A minibinder against bacterial 2,3-butanediol dehydrogenase

The starting design was a 71-residue minibinder that lay against bacterial 2,3-butanediol dehydrogenase, pairing two of its strands with the target's. All structures and binding outcomes here were predicted by computation, and none was measured.

Target sequence: MKKVALVTGAGQGIGKAIALRLVKDGFAVAIADYNDATAKAVASEINQAGGRAMAVKVDVSDRDQVFAAVEQARKTLGGFDVIVNNAGVAPSTPIESITRRLSTKSTISTSKG

Starting binder: EFIVPADEGEILPIYLNHPDVSIRVRIYFFNEKGELVMELEFDLPASKTPVSIIIRAREKGVFIIEIEELN

Binder strand 5 ran along target Asp81 to Asn85, and strand 2 paired with target Ile108 and Thr110. Strand 4 rested on the target helix carrying Ile18, Arg21 and Leu22. Each step mutated the best binder so far, the parent.

Step 1. Binder Glu10 went to Gln, Glu41 to Leu and Glu69 to Lys. Glu41 had formed a salt bridge with target Arg21, while the other two only grazed the target. The variant was expected to equal the parent in binding. Leu41 lost the bridge, which suggested that it was dispensable.

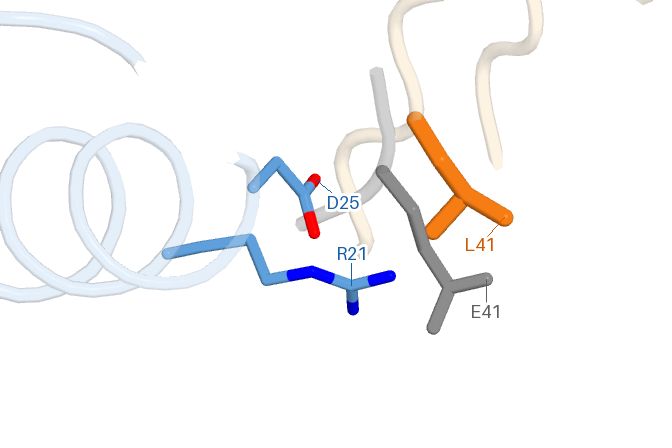
Glu41 to Leu beside target Arg21 and Asp25, with the old side chain gray, the new one orange and target residues blue. Dashes in these pictures mark polar contacts in a single prediction; the discussion ignores those that don't recur across predictions.

Step 2. Ile54, which had packed against target Ile83, went to Arg, and Ile65, which had brushed target Ile108, to Phe. Predicted affinity stood far below the parent's. No reliable pose emerged, perhaps because a long charged side chain suited the nonpolar patch at Ile83 poorly.

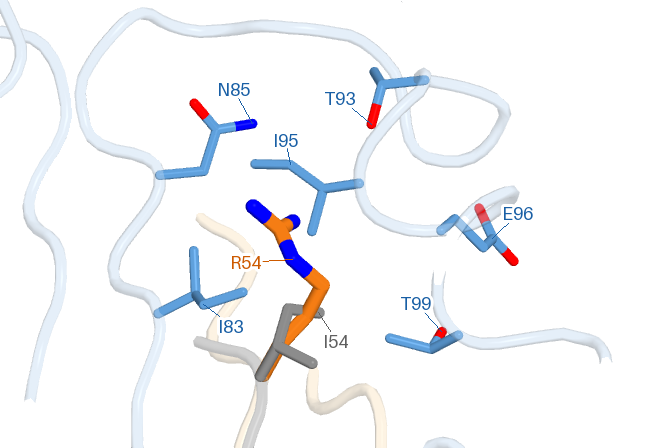
Ile54 to Arg, overlaid on the parent's pose, near target Ile83, Ile95 and Glu96.

Step 3. Leu12 to Val and Ile53 to Gln replaced residues resting on target Ser106 and Val84, respectively. Computed binding dropped sharply. The binder could not be placed with confidence; a polar amide against Val84 was a plausible cause, though neither mutation was tested alone.

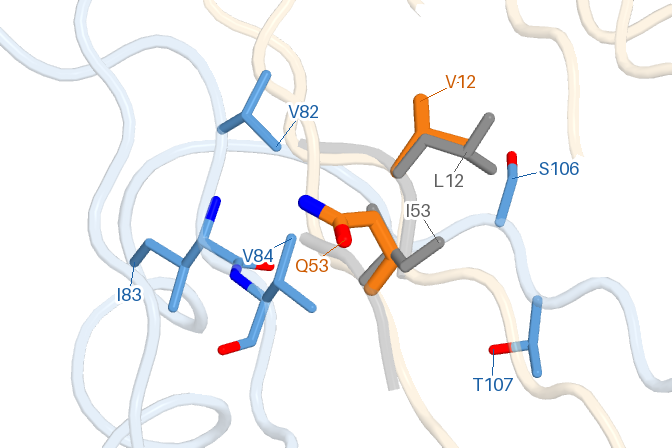
Ile53 to Gln and Leu12 to Val, overlaid on the parent's pose, near target Val84 and Ser106.

Step 4. Glu10 to Val and Glu69 to Arg altered residues that had skimmed target Thr104 and Lys112. The variant was expected to match the parent. Neither new side chain held a contact, consistent with peripheral positions.

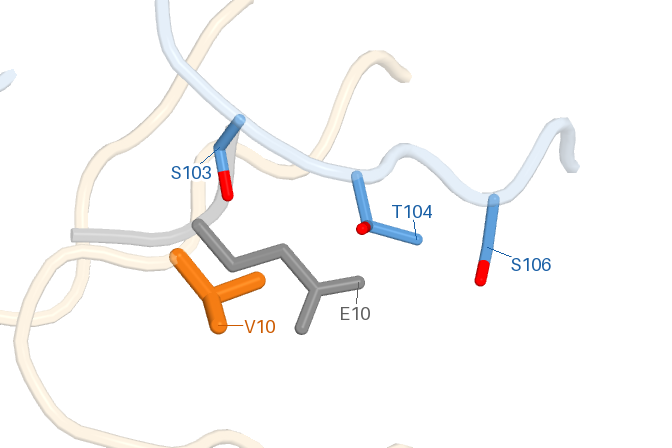
Glu10 to Val near target Ser103, Thr104 and Ser106.

Step 5. Glu10, beside target Thr104, went to Ser, and Met38, lightly touching target Lys3, Phe27 and Val82, to Lys. Modelled affinity fell far below the parent's, and the pose became uncertain. Since position 10 had tolerated other changes, the likelier cause was a positive charge placed near Lys3 and nonpolar groups.

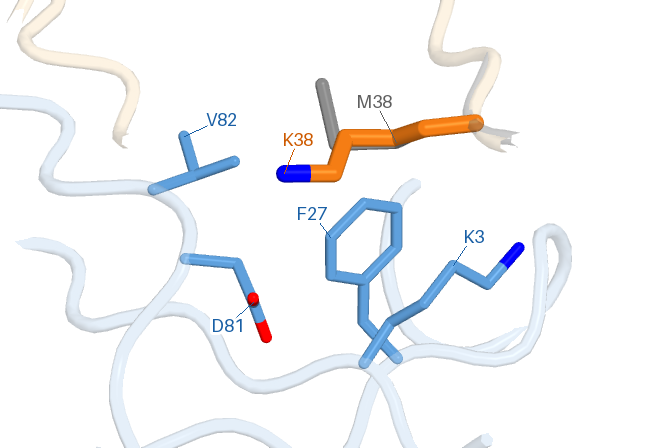
Met38 to Lys, overlaid on the parent's pose, near target Lys3, Phe27 and Val82.

Step 6. Ile54 went to Val and Arg56 to Gln. Ile54 had rested on target Ile83, while Arg56 had gripped target Phe80 and formed a salt bridge with Asp81. Predicted binding went down. There was no dependable pose to inspect, but glutamine cannot supply that charge pair and valine has less reach, so either could have contributed.

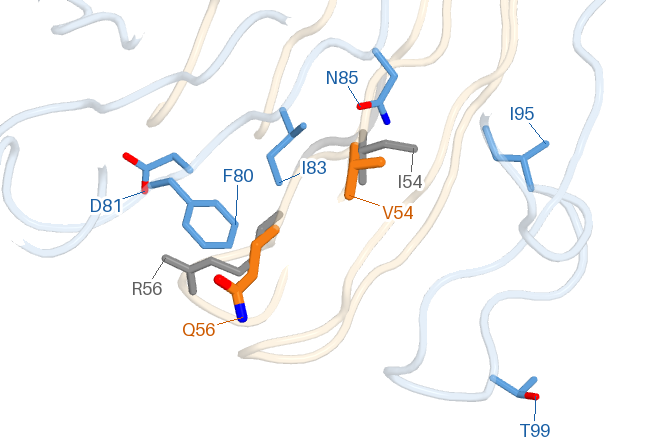
Ile54 to Val and Arg56 to Gln near target Phe80, Asp81 and Ile83.

Step 7. Asn17 to Tyr and Ile54 to Met changed residues whose backbones had paired with target Thr110 and Ile83. The variant was expected to fall short of the parent. Met54 kept its contacts, but the binder shifted and Tyr17 lost the Thr110 hydrogen bond, so weaker strand pairing may have been the cost.

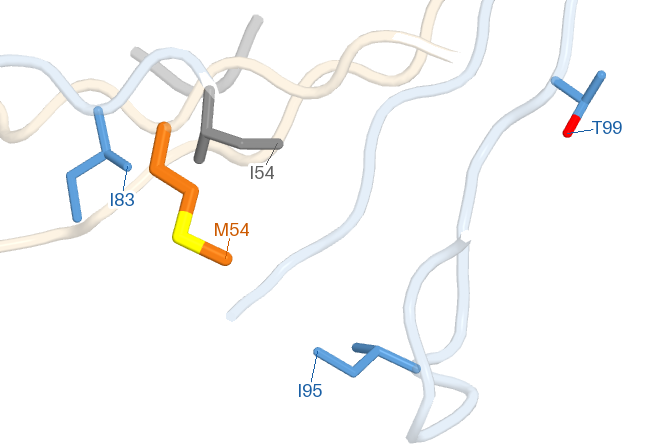
Ile54 to Met near target Ile83, Ile95 and Thr99.

Step 8. Ile11, which had contacted target Phe80 and Ser103, went to Leu, as did Phe42, which had lain on target Ile18 and Val84. Predicted affinity stood above the parent's, and both mutations were carried forward. In a shifted pose, Leu11 stayed on Phe80 and Leu42 met target Ile18 and Leu22. The smaller side chain at 42 may have fitted the helix more closely.

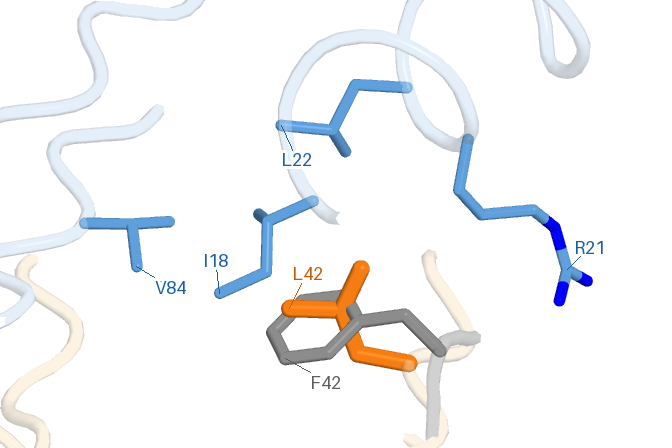
Phe42 to Leu near target Ile18, Leu22 and Val84, with the old binder overlaid on the new pose.

Step 9. Leu12 went to Gly, Ile14 to Trp and Ser52 to Thr. Leu12 now had no steady partner, binder Ile14 lay against target Ile108, and Ser52 paired with target Asn85. Computed binding fell steeply, leaving no trustworthy pose. Glycine may have loosened strand 2, or tryptophan may have crowded it.

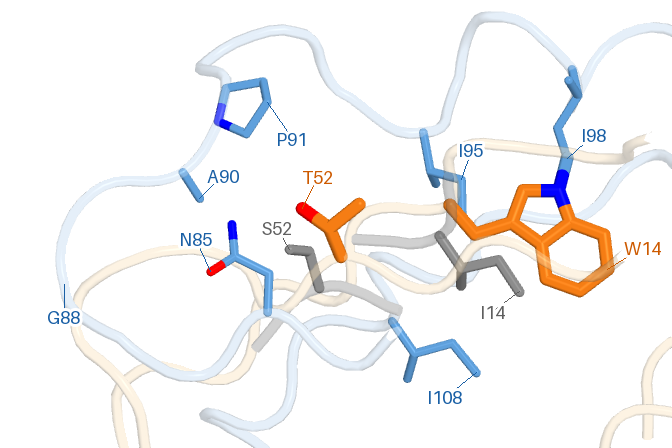
Ser52 to Thr and Ile14 to Trp near target Asn85, Ile95 and Ile108.

Step 10. Tyr15 went to Arg, Met38 to Leu and Ser52 to Asp. Tyr15 had paired with target Ser109 and Ser52 with Asn85, while Met38 had leaned on target Lys3, Phe27 and Asp81. The variant was expected to surpass the parent, and replaced it. The pose moved, and Arg15 formed a salt bridge with target Glu96, a hydrogen bond to Ser92 and backbone bonds with Ile108 and Thr110. Asp52 kept its pairing, and Leu38 merely grazed Lys3. Firmer anchoring of strand 2 could explain the gain, though no mutation was isolated.

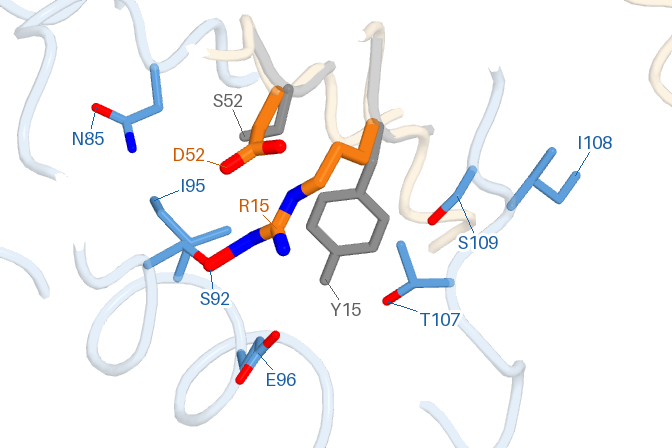
Tyr15 to Arg and Ser52 to Asp near target Asn85, Ser92 and Glu96, with the old binder overlaid on the new pose.

Step 11. Binder Ile14 went to Val, Val37 to Ile and Ile53 to Val. Ile14 had brushed target Thr107 and Ile108, Ile53 had skimmed target Val82 to Val84, and Val37 had no stable contact. Modelled affinity came out below the parent's. Val14 settled on Ile108 while binder Glu69 left target Lys112, changes that did not clearly explain the loss.

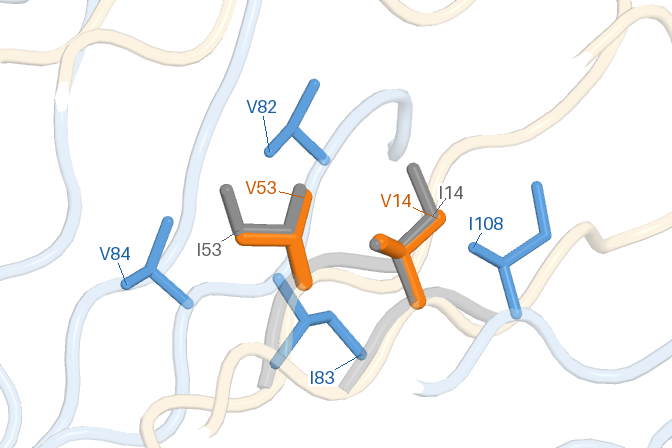
Ile53 to Val and Ile14 to Val near target Val82, Val84 and Ile108.

Step 12. Pro19, a loop residue just reaching target Lys112, went to Lys, and Glu41, bridged to target Arg21, to Asp. Predicted binding declined. Asp41 kept the bridge, but Lys19 found no partner, and contacts with target Ser92, Lys105 and Gly113 were lost elsewhere. Removing the proline may have slackened the loop.

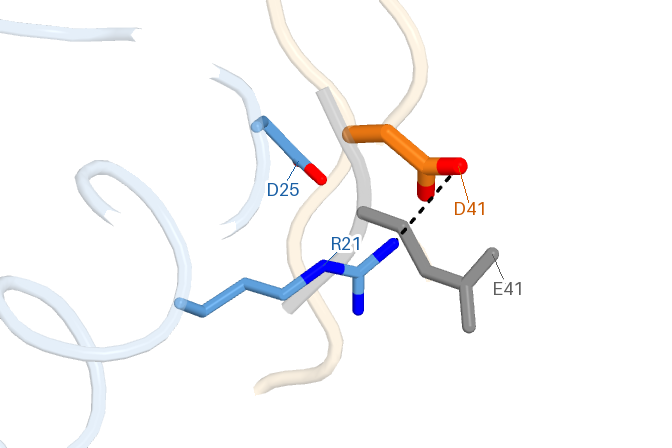
Glu41 to Asp near target Arg21 and Asp25.

Step 13. Glu41 to Asp, facing target Arg21, was combined with Ile53 to Val, beside target Val82 to Val84. The variant was expected to bind about as well as the parent and was not kept. Asp41 added a backbone hydrogen bond to Arg21, and Val53 stayed in light contact. The mutations may have been neutral or offset each other.

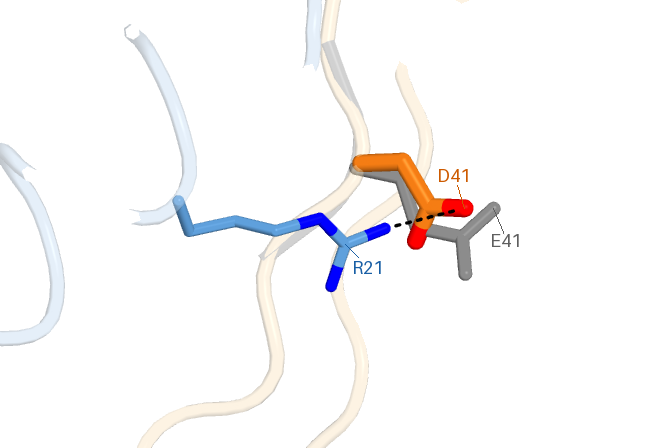
Glu41 to Asp beside target Arg21.

Step 14. Asp20, which had rested on target Gly113, went to Lys, and Val51, which had grazed target Val84 to Asn86, to Ile. Computed affinity rose above the parent's, and both were retained. Lys20 made no steady contact, while Ile51 now also brushed target Ile14 and Ile18. Its extra carbon may have helped fill a nonpolar gap, although the contacts were faint.

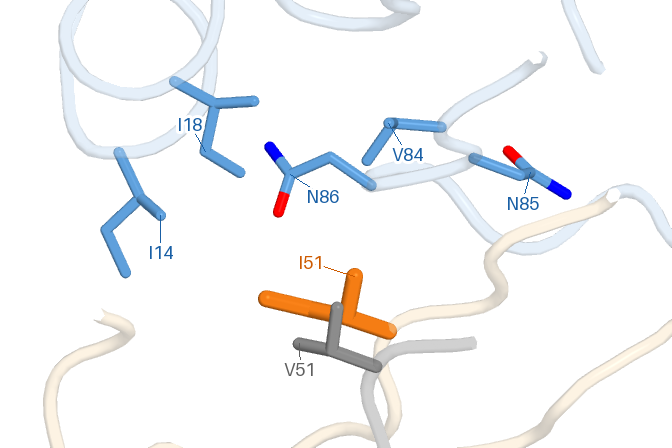
Val51 to Ile near target Ile14, Ile18 and Val84.

Step 15. Glu1 went to Gln, Pro13 to Gly and Pro45 to Ala. Only Pro45 had held a contact, with target Ile14. Predicted binding went down. Gly13 gained a backbone bond with target Ile108, but Ala45 lost its packing, and removing two prolines probably made the binder more flexible.

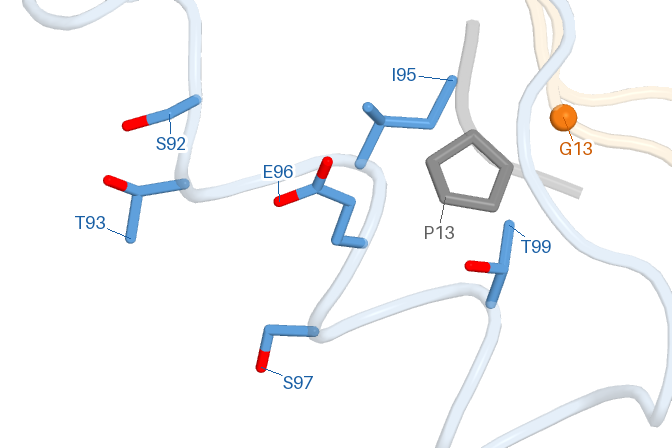
Pro13 to Gly with target Ser92, Ile95, Glu96 and Thr99.

Step 16. Glu1, which had no steady partner, went to Ser, and Glu41, still bridged to target Arg21, to Asp. The variant was expected to outdo the parent, and both were kept. Asp41 again added its backbone bond, Ser1 stayed free, and binder Glu10 and Leu11 gained hydrogen bonds with target Ser103. Because Asp41 had also appeared in a worse and a level variant, it could not take the credit alone.

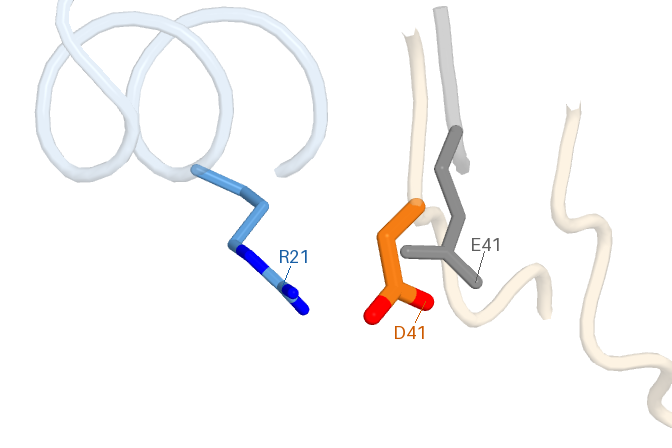
Glu41 to Asp facing target Arg21.

The best design came from step 16 and was predicted to bind far better than the start, with a confidently modelled interface. It carried Ser1, Leu11, Arg15, Lys20, Leu38, Asp41, Leu42, Ile51 and Asp52.

Final binder: SFIVPADEGELLPIRLNHPKVSIRVRIYFFNEKGELVLELDLDLPASKTPIDIIIRAREKGVFIIEIEELN

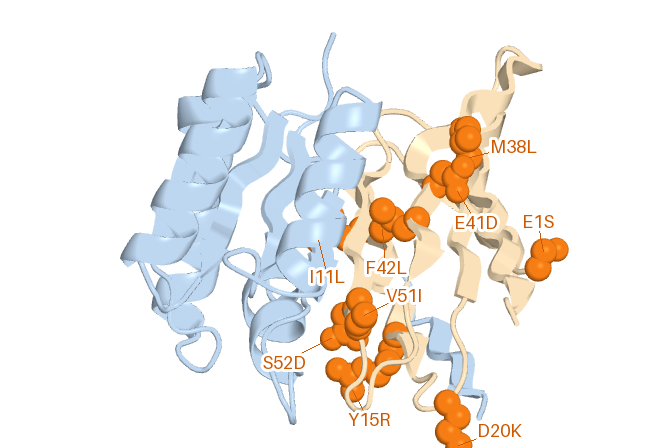
The final complex, with the target pale blue, the binder pale orange and side chains changed from the start as orange spheres.

The predictions favored backbone pairing along two edges: binder 52, 54 and 56 with target Asn85, Ile83 and Asp81, and binder 11 to 17 with target Ser103 to Lys112. Between them, the best design used aliphatic side chains, with leucines at 40, 42 and 44 covering target Ile18, Leu22, Phe27 and Val82, and isoleucines at 51 and 53 to 55. Its charges complemented the target's, with Arg56 and Arg58 on target Asp81, Glu39 on Lys3, and a seemingly less essential acid at 41 on Arg21. Although mutations always came in groups, the predictions argued against polar or charged residues at binder 38, 53 and 54, glycine in strand 2, and giving up Asn17, Arg56 or the loop prolines at 19 and 45.